Engineer: The target is a bacterial DUF427 domain-containing protein, possibly just one domain of it: MEKPVPRSTPRTPESVWDYPRPPVMREDDRDVRVECAGQVVAETRRALRVLETSHPPVFYIPPRDVRTELLFPAVAGRTWCEWKGSARYWDVIVGHDVRPRAAWSYPRPEPGYAPLAGFFAFYPSRMDRCTVDGEEVTAQEGDFYGGWITAEVRGPFKGAPGTQLW

The starting nanobody is: QVQLVETGGGSVQAGDSLTLSCAASERISSFLYMGWYRQVPGKEREPVAALLISGPYTNYADSVEGRFTISRDNAKNTMYLRMSSLKPEDTAVYYCAAKRPGLSVWDLDYWGQGTQVTVSS

The two are predicted to dock like this:
Amino acid sequence: MEKPVPRSTPRTPESVWDYPRPPVMREDDRDVRVECAGQVVAETRRALRVLETSHPPVFYIPPRDVRTELLFPAVAGRTWCEWKGSARYWDVIVGHDVRPRAAWSYPRPEPGYAPLAGFFAFYPSRMDRCTVDGEEVTAQEGDFYGGWITAEVRGPFKGAPGTQLW
Amino acid sequence: QVQLVETGGGSVQAGDSLTLSCAASERISSFLYMGWYRQVPGKEREPVAALLISGPYTNYADSVEGRFTISRDNAKNTMYLRMSSLKPEDTAVYYCAAKRPGLSVWDLDYWGQGTQVTVSS
Repeated sequence: MEKPVPRSTPRTPESVWDYPRPPVMREDDRDVRVECAGQVVAETRRALRVLETSHPPVFYIPPRDVRTELLFPAVAGRTWCEWKGSARYWDVIVGHDVRPRAAWSYPRPEPGYAPLAGFFAFYPSRMDRCTVDGEEVTAQEGDFYGGWITAEVRGPFKGAPGTQLW
Repeated sequence: QVQLVETGGGSVQAGDSLTLSCAASERISSFLYMGWYRQVPGKEREPVAALLISGPYTNYADSVEGRFTISRDNAKNTMYLRMSSLKPEDTAVYYCAAKRPGLSVWDLDYWGQGTQVTVSS
């Protein structure tokens, strides 16, 4: 089945302001799919959905469900998350189409986030299409956090100008 | 077992240039990507430059961008790092490494033995 029949029953609405800090991880069995330049870069039903106050969720995809031959290490820069540790960034390359720093991962996450080790998260703003059970994702504003906004996820969201302290 | 052998290291003055070579014992066209890494004693090995084998894409660490150029010669099974405008902080052991296609993106499959570059002020 190349395209899931929409599971159109909306999930229960979630306010990002009810999400915890520090972040929590939840297993998610929905079809999470990432597309770039006519290719499926990743698709899984075994994502880890990370929830943090003020942010739309981020989906972390197991490496076996990612076309890792399309990932090229971004040599410049690592970032530090006080909860998860040091992030490593990846360019996504499909033929001649280069999406710099379009994915990240935590190769050695802090112990509380050990299940994320080696999983990949993608910036929806740098991919052509990201979906959750066929629903197209809207990218979190601000480009640093990479949250996935779907209809059940309610803001306001961190990322816009003036939200730096949220 | 693939062997990678670095050559071209040495001692130079700040502002000088050096070119490192990494010769592979098999065709480099079989790799996904290759790269240069460096290590200062007591610190972790850090990436310097990476080169996608299937295309012309390269990227560089911020500290070397504009000064270092990674390249390759498929016919000679050799990757190069041209280092110009060298600074004392570029002093390190330089390693070449290569990755085959596979599930683990974290572990480079093959490493050279390293070549010392020393830059005096």

How does it sit?

Analyst: All structures and binding changes here come from a computational model, not from measurement. Numbering is sequential along each chain. The nanobody's Y33, A50, L52, Y57 and N59 surround target F72, on a strand, while V105 and W106 in CDR3 cover target W90 and F120. Each round is compared with the reference, the best design so far.

Engineer: I'm worried L51E with V105W might wreck binding. Should I be?

Analyst: Yes, binding is predicted to worsen sharply, with no reliable pose. V105 sits against target T68, W90 and F120, where tryptophan may be too bulky. Glutamate also puts a charge at 51 in CDR2, which only grazes target F72.

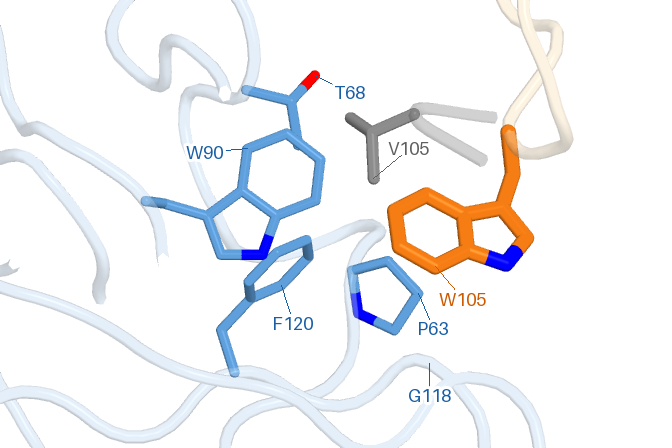
V105W overlaid on the reference pose near target T68, W90 and F120, with the old side chain gray, the new orange and target residues blue. Dashes in these pictures mark polar contacts in a single prediction; some don't hold up in repeat predictions, and the text doesn't count them.

Engineer: Would L52M with N59K make the binder better?

Analyst: Probably not; it looks far worse, and the model cannot place it. In CDR2, L52 touches target F72 and I93, while N59 hydrogen-bonds to target D91 and the P73 backbone. Lysine may be too long to reproduce that geometry.

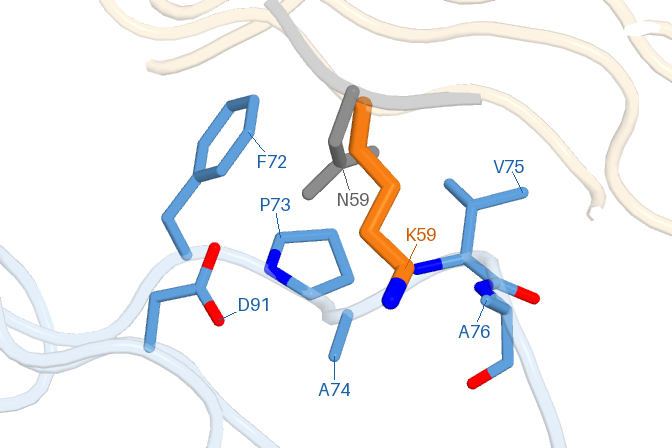
N59K overlaid on the reference pose near target F72, P73 and D91.

Engineer: What is the expected effect of L32K with L51F?

Analyst: They are expected to diminish binding. In CDR1, position 32 trades packing on target E69 for a hydrogen bond to the T68 backbone, and the nanobody's G102 loses its own bond to T68. F51 still only brushes target F72.

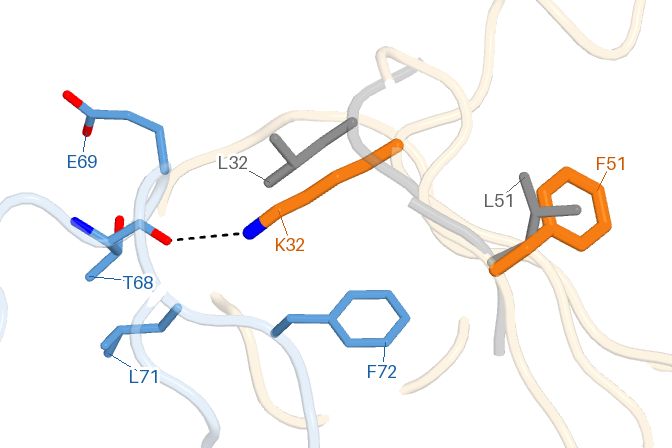
L32K and L51F beside target T68, E69 and F72.

Engineer: Should I worry about Y33M with L103D?

Analyst: Yes, predicted binding falls steeply and no pose is convincing. Y33 lays a ring against target F72 and P73, which flexible methionine may not match. L103 hardly meets target R64 and T68, so the cause is uncertain.

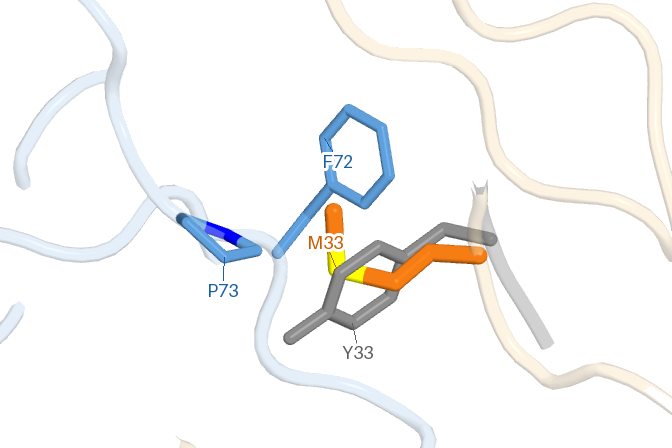
Y33M beside target F72 and P73.

Engineer: Would L32D with N59Y help?

Analyst: Probably not; it looks much worse, with no dependable pose. Aspartate replaces a leucine resting on target E69, risking charge repulsion, and tyrosine removes N59's compact hydrogen-bonding amide.

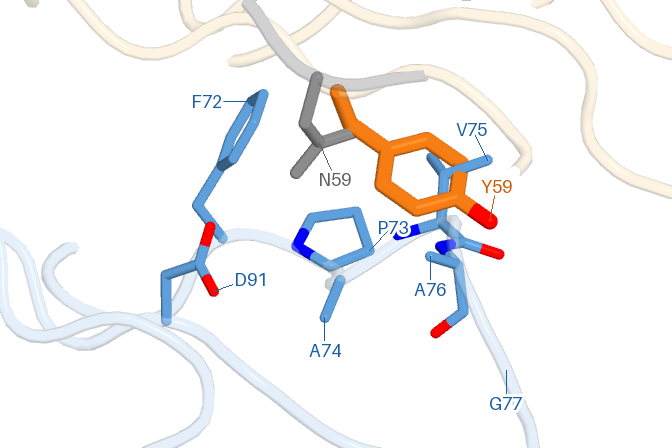
N59Y overlaid on the reference pose near target F72, P73 and D91.

Engineer: What should I expect from Y57V with V105I?

Analyst: Much weaker predicted binding, and an unresolved pose. Y57 touches target F72, D91, I93 and V98 and hydrogen-bonds to D91, a bond valine cannot make. Isoleucine adds bulk near target W90. The pair doesn't reveal which matters.

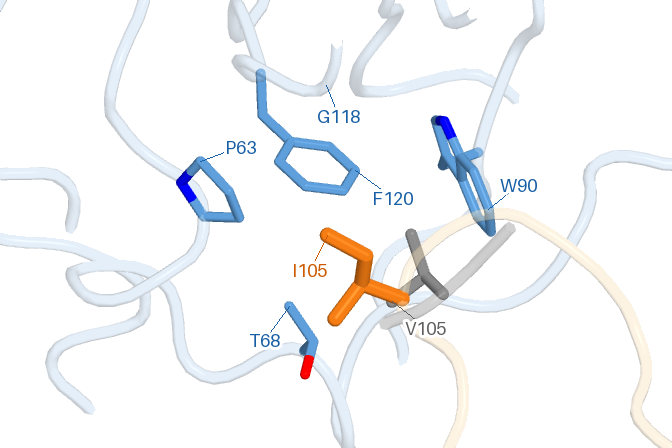
V105I beside target T68, W90 and F120.

Engineer: Could L52V with N59L wreck binding?

Analyst: Yes, it is predicted to worsen greatly, with no credible placement. Valine shortens the reach toward target F72 and I93. Leucine is about asparagine's size, but its side chain cannot hydrogen-bond to target P73 or D91.

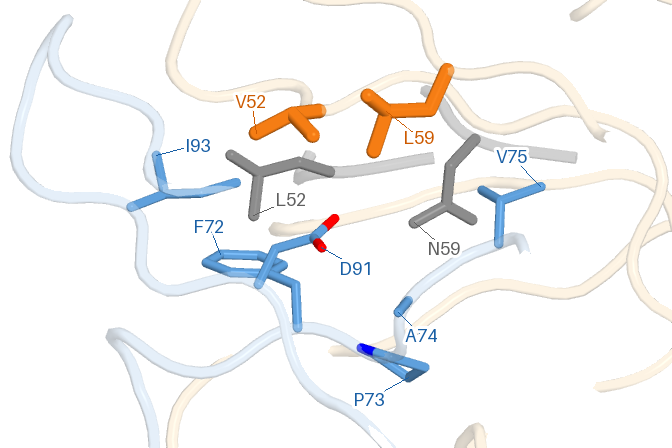
N59L and L52V near target F72, P73, D91 and I93.

Engineer: Would Y33W with Y57W improve it?

Analyst: Probably not; it looks far worse, and the pose is uncertain. Both tyrosines lean on target F72, so larger rings may crowd it.

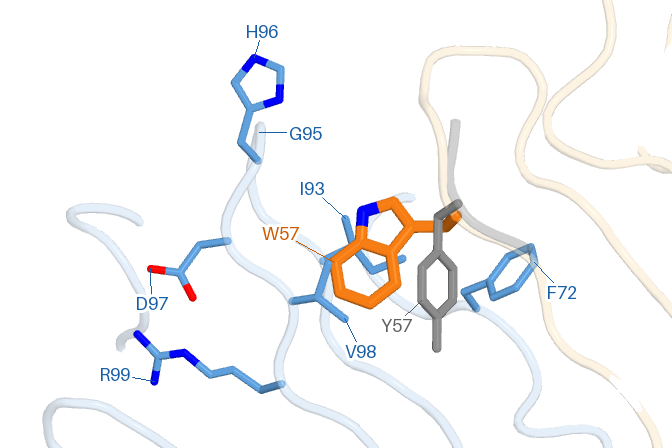
Y57W overlaid on the reference pose near target F72, I93 and V98.

Engineer: And the expected effect of Y57L with G102R?

Analyst: A large expected loss, with no trustworthy pose. Leucine gives up Y57's bond to target D91. G102 bonds to target T68 through its backbone, and arginine may disturb that loop shape. The starting design remains the reference.

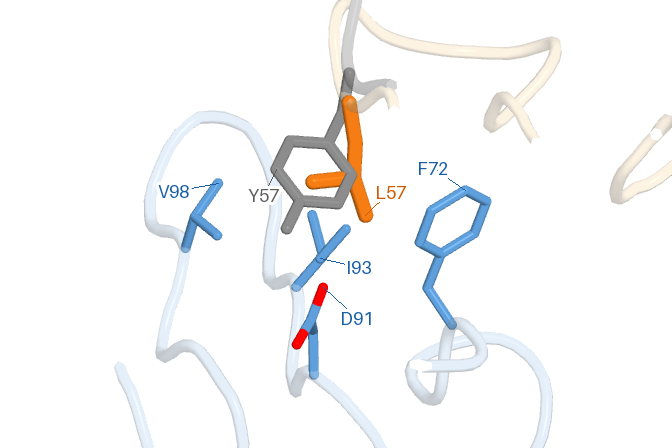
Y57L overlaid on the reference pose near target F72, D91 and I93.

Engineer: I'm worried about L32H with W106F. Should I be?

Analyst: No, they should enhance predicted binding, and this becomes the reference. H32 keeps leucine's packing on target E69 and adds a hydrogen bond to the L71 backbone. F106 covers the same target residues as tryptophan: W90, S105, P107, G118 and F120. The new bond may help, but neither mutation is isolated.

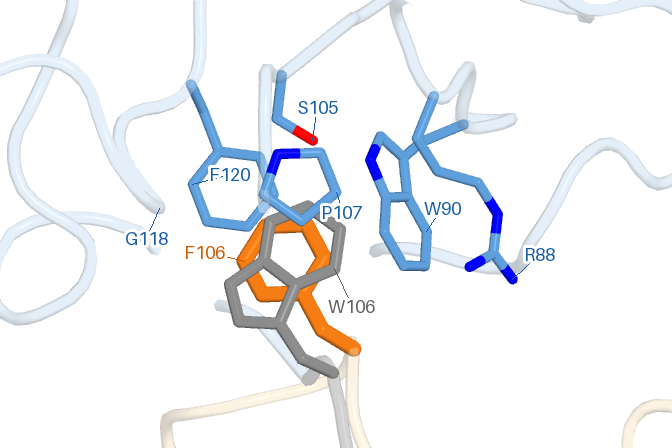
W106F against target W90, P107 and F120.

Engineer: Would L52Y with L103Q make it better?

Analyst: Probably not; it looks far worse. Y52 reaches target I93 as well as F72, where this reference's leucine meets only F72. But Q103 has no stable contact, whereas leucine here rests on target R64. That loss may contribute, though the contacts hardly explain so large a drop.

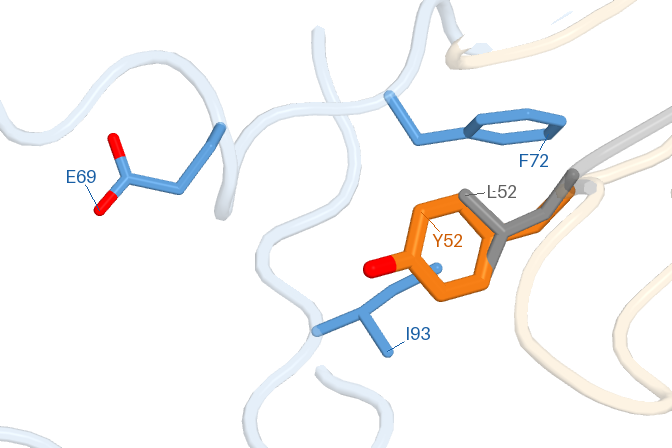
L52Y beside target E69, F72 and I93.

Engineer: What is expected of Y33F with V105I?

Analyst: Enhanced binding is expected, and both carry forward. F33 holds target F72 and P73 without the hydroxyl. I105 keeps target T68, W90 and F120 and also reaches L71, plausibly filling that hydrophobic patch better.

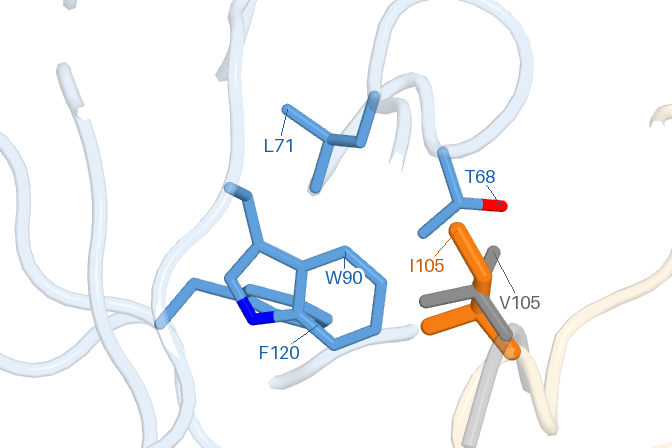
V105I among target T68, L71, W90 and F120.

Engineer: Might I105V with F106W hurt?

Analyst: Yes, binding is predicted to worsen, so the reference stays. Valine loses target T68 and L71. Tryptophan gains target R88 but leaves G118 and F120. Isoleucine and phenylalanine seem the better-fitting pair.

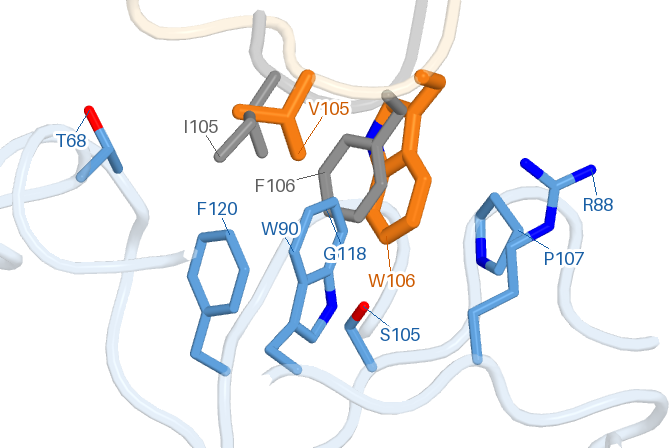
F106W and I105V near target T68, R88, W90 and F120.

Engineer: Would L51E with F106L be an improvement?

Analyst: Probably not; it looks much worse, without a settled pose. Leucine removes the ring lying on target W90 and F120. However, L51E features in the first round's steep fall too, so a charge at this barely contacting position could be responsible, perhaps by unsettling the nanobody's fold.

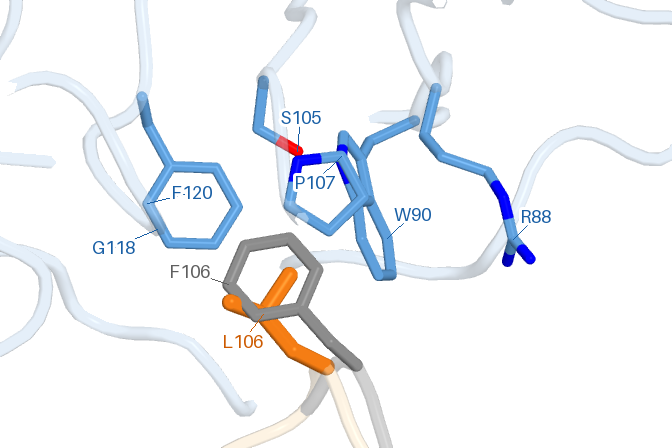
F106L near target W90, P107 and F120.

Engineer: What is the expected effect of A50L with L51M?

Analyst: Essentially none is expected, and the reference stands. L50 extends alanine's contact with target F72 to P73 and V75, while M51 still only skims F72. More contact need not mean better predicted binding.

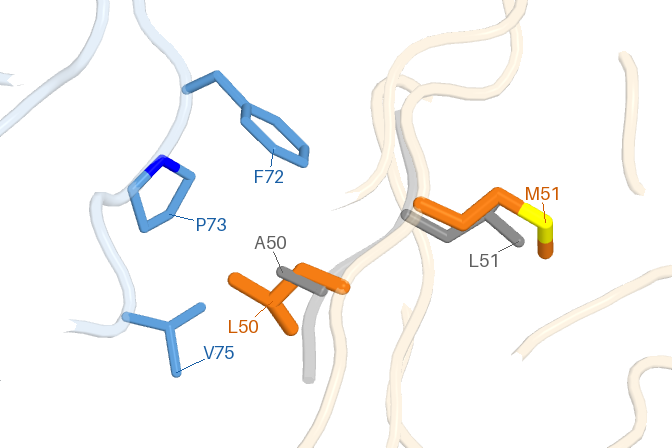
A50L and L51M near target F72, P73 and V75.

Engineer: Should L51I with Y57V worry me?

Analyst: No, binding is predicted to improve, giving a new reference. I51 stays peripheral. V57 keeps target F72 and I93 but drops V98 and the D91 hydrogen bond, while the nanobody's N59 gains target A74. The contacts don't fully explain the gain. Y57V and V105I fare badly together in the starting design yet coexist here, so the surrounding sequence seems to matter.

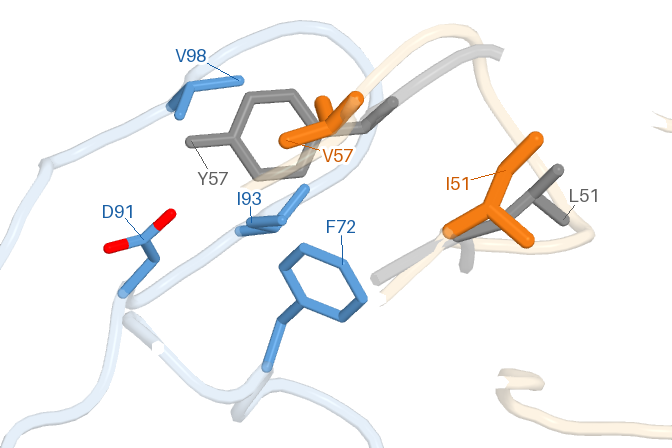
Y57V and L51I near target F72, D91 and I93.

Engineer: Which design comes out best?

Analyst: That one, carrying L32H, Y33F, L51I, Y57V, V105I and W106F. Its predicted binding is far better than the start's, and its modelled interface is confident: QVQLVETGGGSVQAGDSLTLSCAASERISSFHFMGWYRQVPGKEREPVAAILISGPVTNYADSVEGRFTISRDNAKNTMYLRMSSLKPEDTAVYYCAAKRPGLSIFDLDYWGQGTQVTVSS

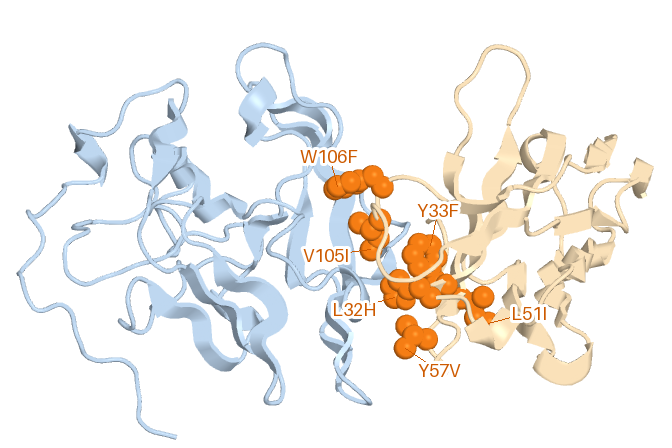
The final complex, with the target pale blue, the binder pale orange and side chains that differ from the start as orange spheres.

Engineer: So what does this target want?

Analyst: The predictions favor hydrophobic cover on two patches. Around target F72, that means phenylalanine at nanobody position 33, leucine at 52 and, in this background, valine at 57. On target W90 and F120, it means isoleucine at 105 and phenylalanine at 106.

They also favor precise polar partners: histidine at 32 for the target's E69 and L71 backbone, and asparagine at 59 for target D91 and the P73 backbone. Framework E44 adds a modelled salt bridge to target R108.

They disfavor replacing N59 or L52, charges at 32, 51, 102 or 103, and tryptophan at 33, 57 or 105. Every mutation comes in a pair, though, so these preferences are inferences.